# Designing a minibinder against a putative transcriptional regulator from Pseudomonadota

Target sequence: MKRCIVGVRQLDRPPQQGGEVPSIWFPSLASLAAVLSDDNRRLLHLIHNKQPKSLTELAELSGRKVPNLSRTLKTMADYGLVSLQRNVRDVQPTALATEFLVMLD

Starting binder: DFFLELRKEVARSAGFSFEKLKEFIERLVALSNAKGVSSSAVTKYIFDLVEKFLKANAGKRLKIEVLLTPDEITITIDGNTITERFGDDDDDQ

Modelled complex:
């Protein structure tokens, strides 16, 4: 199980030495909550456990529509939460993290 | 009503205590569990509660960490920990 350290840019944080450093940053708590919602965290878990070979397969597993998945996965990929492998006919997602430690203040 | 109590507590001039934060989070999760449904808003409500707590205690140096797993949220505030499982493990999908 992969754990990711997450930061929020809106919060002022001192420089630190030897401590853990966030690898993924959200501009605000609102953006973090929207991207790492309960549904989206479950989606990442589903991708990790079932390893679907296409967005069509993921749509069947998740009950989401392919256009919805495409938008959500693009957003997650932009943050580094998923990797998308594109081929001529398909897009295959890979979850890069399934647990998140959010450091506030 | 839960949300009415929350608004009253956040408005208190003495601050929003850790014990009240824990109480509200426990009640929010229990409400979600009693419905037997996964709520897409649970994470948003928890972070809203944490944000209100931070604002109500702005004069204090607080370290807050939130661990998000597929079925649990763990909130640590200066070594004090709140752990809550989301209702069912939504594995029935």
């Amino acid at each position: 199980m992969k754990r990711c350290i997450v930061g929020v840019r809106q919060l002022d944080r001192p420089p630190q030495q030897g401590g853990e450093v966030p690898s993924i940053w959200f501009p605000s708590l609102a953006s973090l909550a929207a991207v790492l919602s309960d549904d989206n965290r479950r989606l990442l878990h589903l991708i990790h456990n079932k390893q679907p070979k296409s967005l069509t397969e993921l749509a069947e597993l998740s009950g989401r529509k392919v256009p919805n998945l495409s938008r959500t996965l693009k957003t997650m990929a932009d943050y580094g939460l998923v990797s998308l492998q594109r081929n001529v006919r398909d897009v295959q997602p890979t979850a890069l993290a399934t647990e998140f430690l959010v450091m506030l203040d | 009503d839960f949300f009415l109590e929350l608004r009253k507590e956040v408005a208190r001039s003495a601050g929003f205590s850790f014990e009240k934060l824990k109480e509200f989070i426990e009640r929010l999760v229990a409400l979600s569990n009693a419905k037997g449904v996964s709520s897409s808003a649970v994470t948003k409500y928890i972070f809203d509660l944490v944000e209100k707590f931070l604002k109500a205690n702005a004069g204090k140096r607080l370290k807050i960490e939130v661990l998000l797993t597929p079925d649990e949220i763990t909130i640590t505030i200066d070594g004090n920990t709140i752990t809550e499982r989301f209702g069912d493990d939504d594995d029935d999908q």

All structures here are computed, and each verdict reflects a prediction about the interface rather than a measured affinity.

## The binder's first strand and its neighbors

The first mutant, T69R + D89L, is predicted to improve binding. On the binder's first strand, Arg69 keeps threonine's backbone hydrogen bond to target Arg41 and its contact with target Glu99, and adds a salt bridge to that glutamate. In a binder loop, Asp89 has no steady partner, whereas Leu89 rests against target His45. Either gain could explain the result, and both replacements are carried forward in the incumbent, the best design so far.

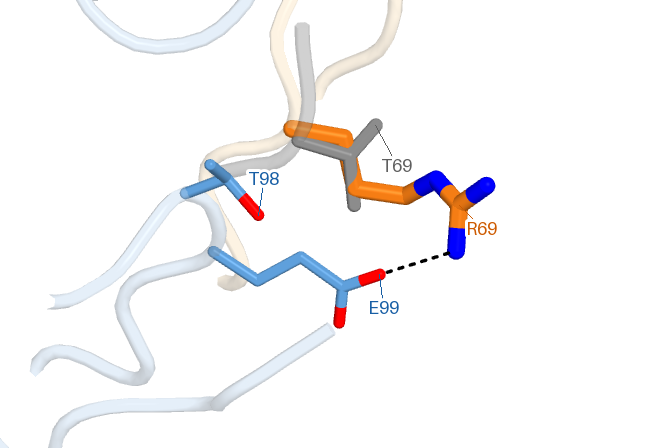
T69R beside target Thr98 and Glu99, with the old side chain in gray, the new one in orange and target residues in blue. Here and below, any dashes link polar atoms that lie close in one sampled model; the text follows the consensus of the predictions, so the two can differ.

F47I + L68F ranks about level with the incumbent. On the binder's third helix, Phe47 touches target Leu29, Leu32 and Val102, while isoleucine reaches Leu29 and Ala33. On the strand, Phe68 keeps leucine's contacts with target Leu36, Arg41, Phe100 and Val102 and picks up Leu32, perhaps covering what the smaller residue vacates. Like any tie, this mutant is set aside.

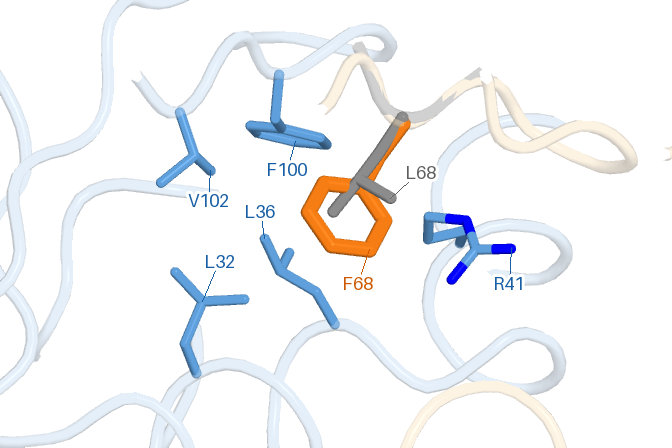
L68F among target Leu32, Leu36, Arg41, Phe100 and Val102.

L68N + L89V is predicted to bind far worse. The model cannot place this binder reliably, so there are no new contacts to read. Valine shortens the side chain facing target His45, but the likelier culprit is polar asparagine replacing Leu68 in a largely hydrophobic pocket.

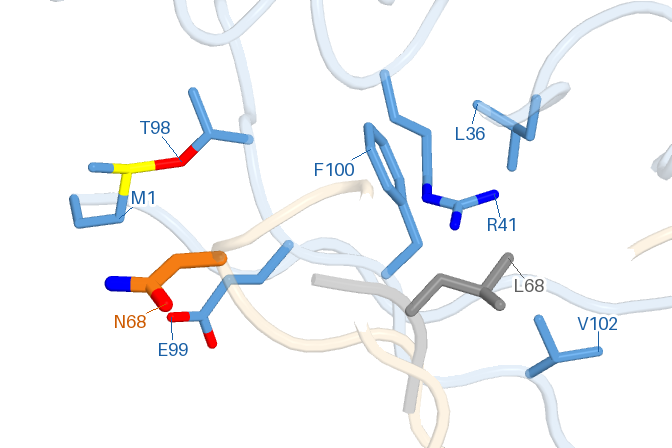
L68N, laid onto the incumbent's pose, near target Leu36, Arg41, Phe100 and Val102.

With E65R + L89I, the ranking hardly moves. Glu65 on the binder strand lies against target Leu101; arginine also reaches Met103 and forms a salt bridge with Asp105. Binder Ile89 keeps the contact with target His45, though binder Phe86 loses target Asp38. An added salt bridge evidently does not guarantee a predicted gain.

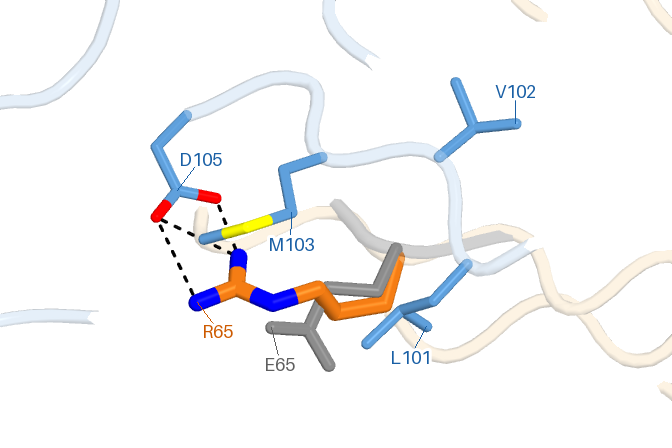
E65R with target Leu101, Val102, Met103 and Asp105.

S39N + E65Y is computed to be neutral. Ser39, on the binder's third helix, touches target Asp38 and hydrogen-bonds to Arg42, while asparagine only grazes that area. Binder Tyr65 trades target Leu101 for Met103. Neither original side chain appears essential.

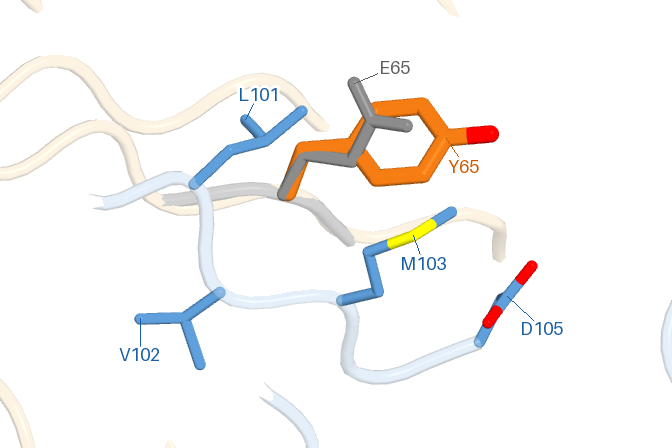
E65Y beside target Leu101, Val102, Met103 and Asp105.

L68F + F86L ranks far worse. Binder Phe68 keeps its backbone pairing with target Phe100 but loses Leu36. In the binder loop, Phe86 lies against target Asp38 and makes a backbone hydrogen bond to Arg42; leucine only brushes Asp38 and Arg41. Binder Arg69 also loses its bond to target Arg41, and Leu89 leaves target His45. Since L68F is tolerated alongside F47I, the trouble may be F86L, or a bulky Phe68 with Phe47 still in place.

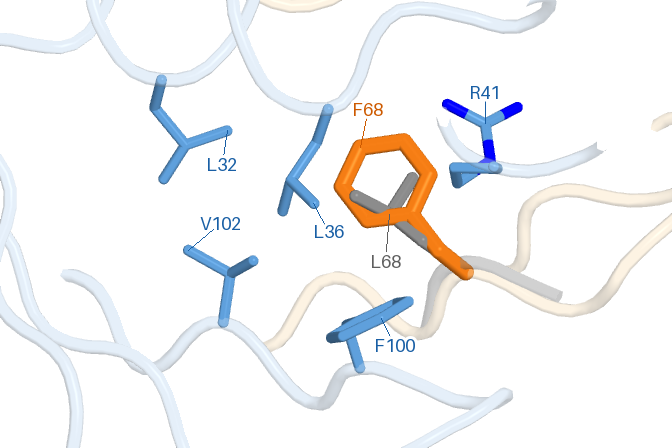
L68F with target Leu32, Leu36, Arg41, Phe100 and Val102.

## The third helix and the adjoining strand

V42A + K52I is predicted to be harmless, with no gain. Binder Ala42 lacks valine's backbone hydrogen bond to target Asp38, and helix position 52 has no steady target contact with either side chain. Binder Thr43 loses bonds while Ser39 and Ser40 gain them to target Asp38 and Asp39, respectively, which may even things out.

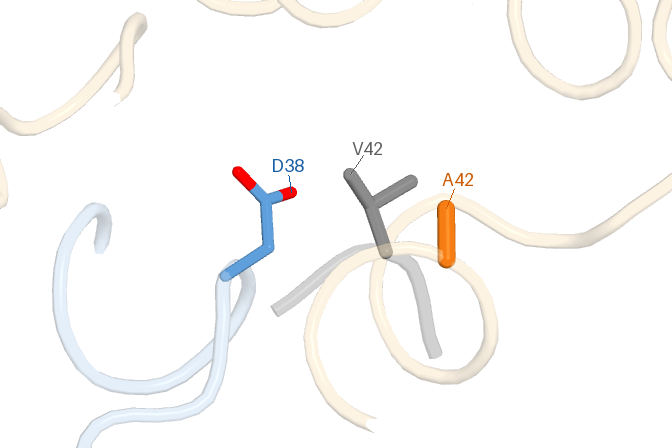
V42A next to target Asp38.

A41T + R69F is computed to be strongly unfavorable. On the helix, binder Ala41 just reaches target Asp38, and threonine has no lasting contact. Binder Phe69 still touches target Glu99 but cannot form arginine's salt bridge. Binder Thr43 loses bonds to target Asp38 and Arg41, and Leu89 loses target His45. The missing charge plausibly contributes, although neither replacement is tested alone.

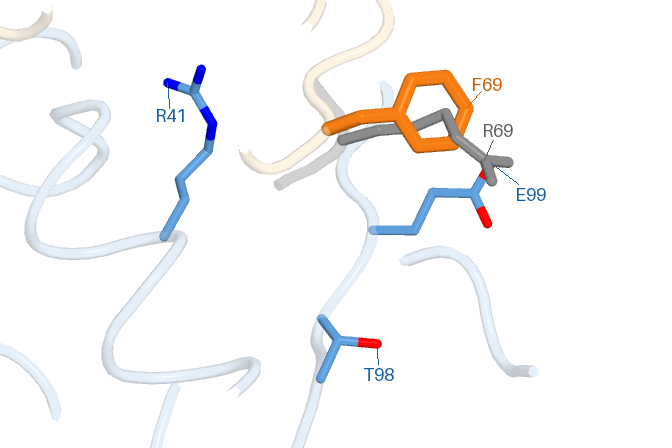
R69F near target Arg41, Thr98 and Glu99.

S40R + E51F is predicted to impair binding. Binder Ser40 sits against target Asp39, whereas arginine merely skims Asp38 and Asp39 and forms no salt bridge despite its opposite charge. Farther along the helix, Phe51 touches target Leu29 just as glutamate does. Binder Phe86 loses its backbone bond to target Arg42, but the contacts do not reveal which replacement is responsible.

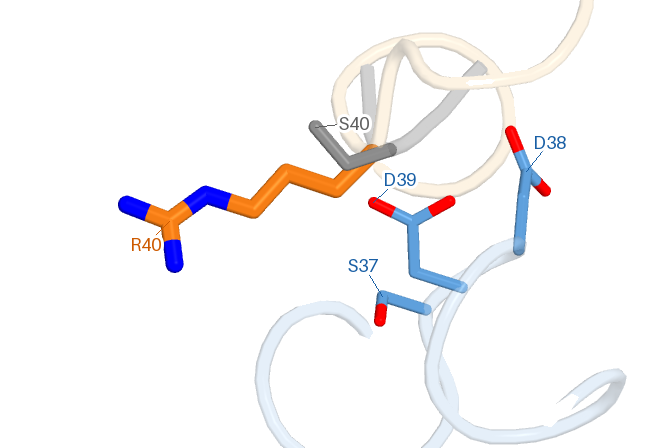
S40R beside target Ser37, Asp38 and Asp39.

E51M + V66K ranks far below the incumbent, and its placement on the target is uncertain. In the incumbent, binder Glu51 touches target Leu29, and binder Val66 pairs backbones with target Val102. Methionine should suit a leucine neighbor, so the more plausible problem is lysine bringing a charge to the hydrophobic side of the paired strands.

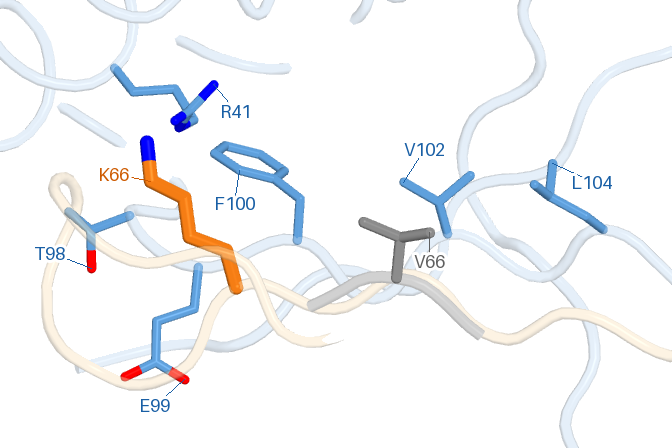
V66K, laid onto the incumbent's pose, near target Phe100, Val102 and Leu104.

## The loops and the rim

R61E + L62I leaves predicted binding essentially unchanged. In the binder loop before the strand, Glu61 removes arginine's like-charge approach to target Arg13 but finds no steady partner. Binder Leu62 grazes target Asp105, and isoleucine grazes Leu104 as well. This loop seems too peripheral to matter much.

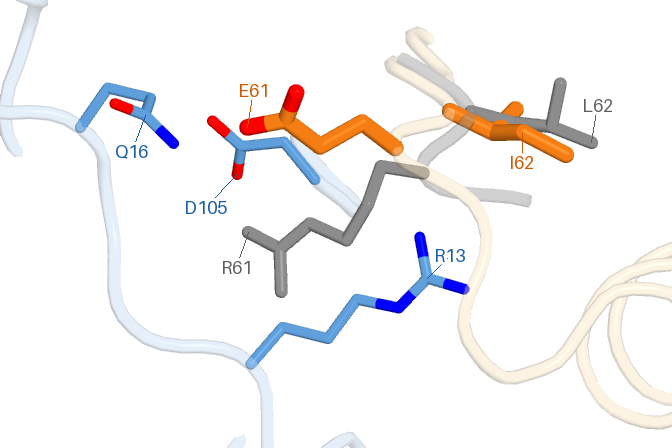
R61E + L62I near target Arg13, Gln16 and Asp105.

S39P + F47I ranks alongside the incumbent. Binder Pro39 gives up serine's hydrogen bond to target Arg42. Binder Ile47 again touches target Leu29 and Ala33 in place of Leu29, Leu32 and Val102. With Leu68 unchanged this time, the patch appears to accept a smaller hydrophobic residue without help from a larger neighbor.

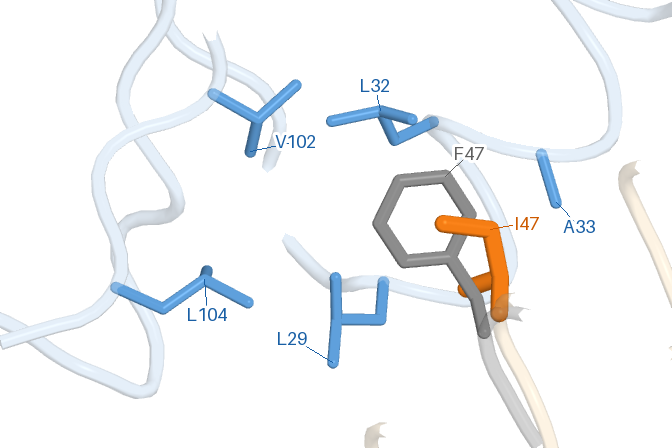
F47I with target Leu29, Leu32, Ala33, Val102 and Leu104.

For F86N + D92P, the prediction is again a tie. Binder Asn86 replaces the ring's contact with target Asp38 by a hydrogen bond and keeps the backbone bond to Arg42. Near the binder's end, Pro92 loses only aspartate's faint contacts with target Asn49 and Lys50. Position 86 thus need not be aromatic, perhaps because asparagine preserves interactions that leucine loses.

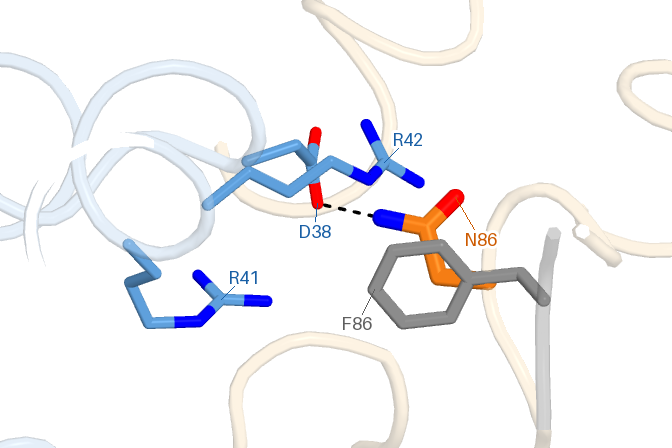
F86N beside target Asp38, Arg41 and Arg42.

S40F + E65L is computed to be neither favorable nor unfavorable. Binder Phe40 exchanges serine's contact with target Asp39 for glancing ones along Ser37 to Asp39, and binder Leu65 moves from target Leu101 to Met103. The ring is tolerated, but this acidic edge seems to offer it little.

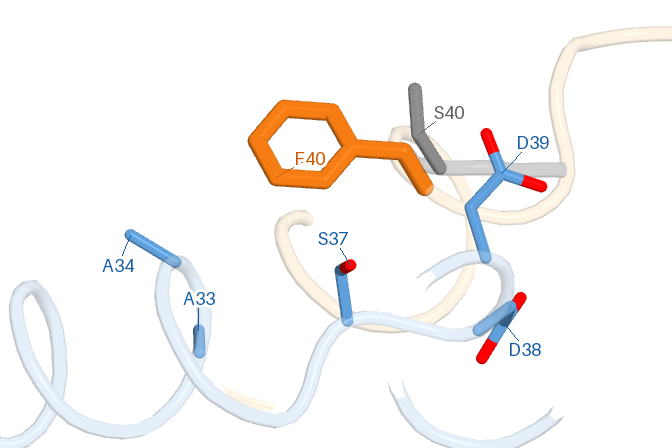
S40F near target Ala33, Ala34, Ser37, Asp38 and Asp39.

## The hydrophobic face

F47V + L68M is predicted to bind about as well as the incumbent. Binder Val47 touches target Leu29 and Ala33, giving up Leu32 and Val102. Binder Met68 gains target Leu32 and loses side-chain contact with Phe100, while keeping the backbone pairing. Both positions stay nonpolar, which probably matters more than their exact shapes.

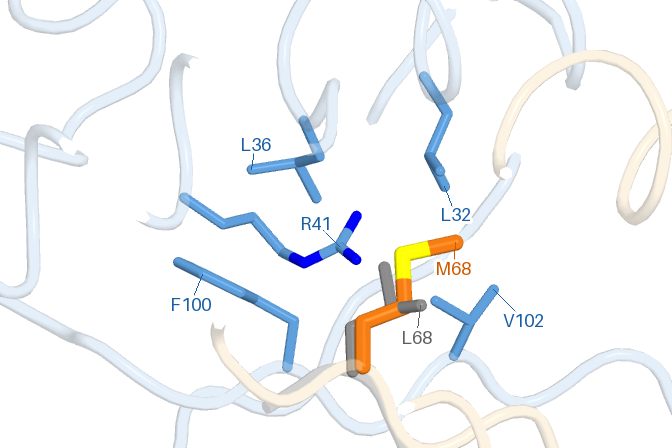
L68M among target Leu32, Leu36, Arg41, Phe100 and Val102.

V42I + E51R makes no real difference to the ranking. Binder Ile42 loses valine's backbone bond to target Asp38 and only brushes it. Binder Arg51 touches target Leu29 as glutamate does, suggesting that this contact uses the side chain's carbon stem and is indifferent to the sign of its charge.

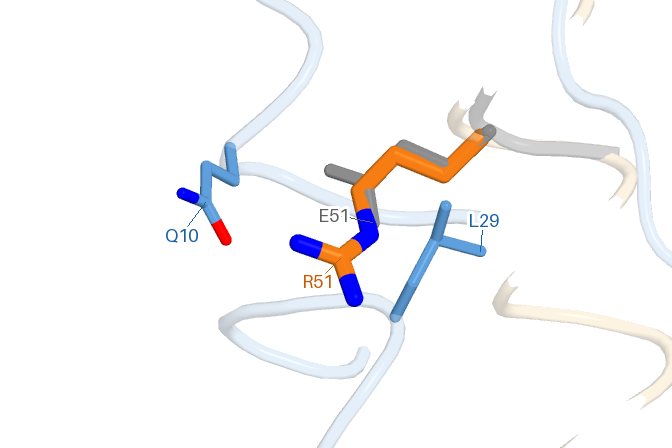
E51R with target Gln10 and Leu29.

V66L + L68N is predicted to be harmful, and the binder shifts on the target. Binder Leu66 leaves valine's pairing with target Val102 and takes over Leu68's role, touching Leu36, Arg41 and Phe100 and pairing with the Phe100 backbone. Binder Asn68 instead makes a backbone bond to target Glu99, and binder Thr43 loses its bonds to target Asp38 and Arg41. The strand has apparently slid by two residues to keep a leucine in the pocket, more evidence that asparagine does not suit it.

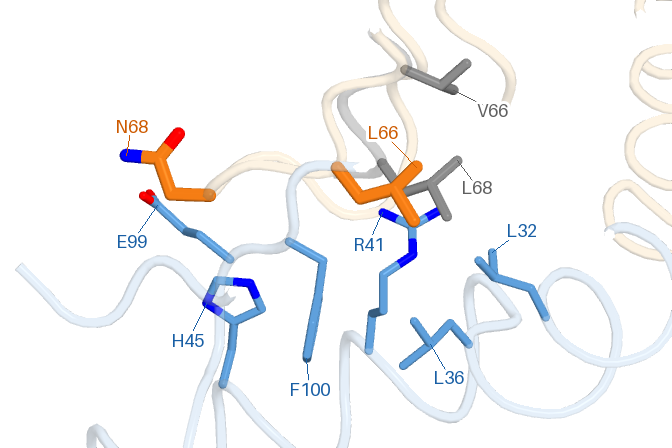
V66L + L68N, with the old binder laid onto the new pose, near target Leu36, Arg41, Glu99 and Phe100.

## The two ends of the interface

S39G + I64R ranks much the same as the incumbent. Binder Gly39 loses serine's bond to target Arg42. On the strand, Arg64 retains isoleucine's backbone pairing and side-chain contact with target Leu104 and adds a salt bridge to Asp105. As with E65R, reaching that aspartate brings no net predicted benefit.

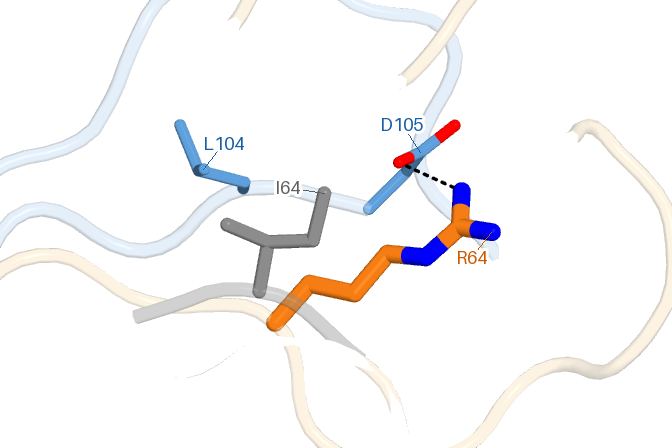
I64R beside target Leu104 and Asp105.

S40N + E65S is predicted to be helpful and becomes the incumbent. Where serine simply touches target Asp39, binder Asn40 hydrogen-bonds to its side chain and to the backbone of Asp38 and Asp39. Binder Ser39 gains a bond to target Asp38, while Thr43 loses its bond to target Arg41 and its backbone bond to Asp38. Binder Ser65 makes only light contact with target Leu101 and Val102. The small amide's fit to this polar edge is the likeliest explanation, although a contribution from E65S cannot be excluded.

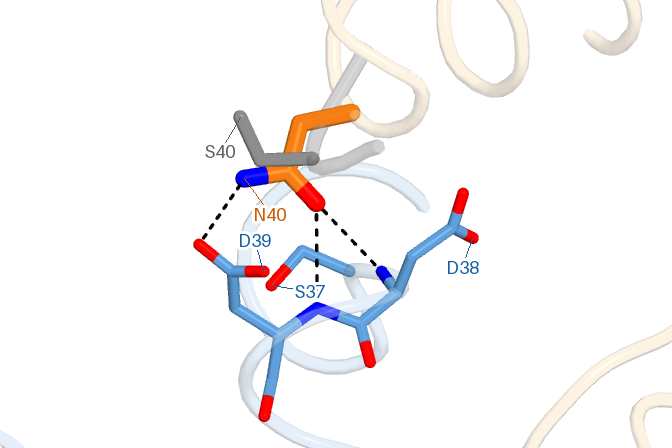
S40N with target Ser37, Asp38 and Asp39.

## The complete interface

The best design overall carries S40N + E65S + T69R + D89L. It ranks far better than the starting binder, and its interface is predicted with confidence.

Final binder: DFFLELRKEVARSAGFSFEKLKEFIERLVALSNAKGVSSNAVTKYIFDLVEKFLKANAGKRLKISVLLRPDEITITIDGNTITERFGDLDDDQ

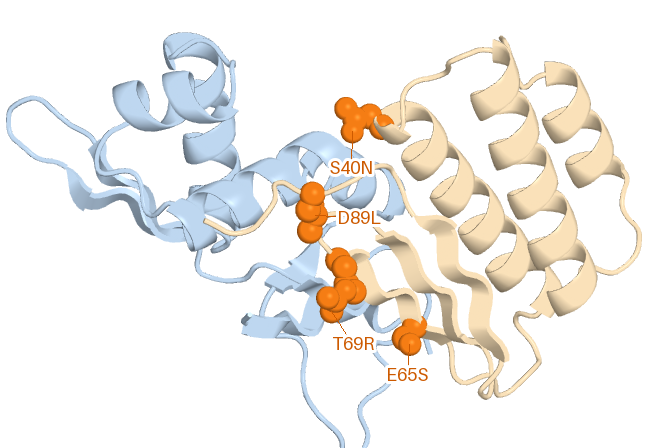
The final complex, with the target in pale blue, the binder in pale orange and side chains that differ from the start as orange spheres.

The predictions favor a binder strand whose positions 64, 66 and 68 pair with the backbone of target Leu104, Val102 and Phe100. Position 68 wants a hydrophobic side chain for the pocket formed by target Leu36, Arg41, Phe100 and Val102: leucine serves, as do methionine and phenylalanine when paired with a smaller residue at 47. Binder position 47 covers the patch around target Leu29 with phenylalanine, isoleucine or valine.

Around that core, the modelled interface favors binder Asn40 at target Asp38 and Asp39, Arg69 at target Glu99, and leucine or isoleucine at 89 against target His45, though the gains all come from paired replacements. Binder position 86 accepts phenylalanine or asparagine beside target Asp38. Positions 39, 42 and 65 are permissive, and salt bridges to target Asp105 show no predicted advantage.

The clearest things to avoid are asparagine at binder position 68 and, probably, lysine at 66. F86L, A41T + R69F and S40R + E51F also warrant caution, since each appears in a mutant predicted to bind worse, although no single replacement can be blamed.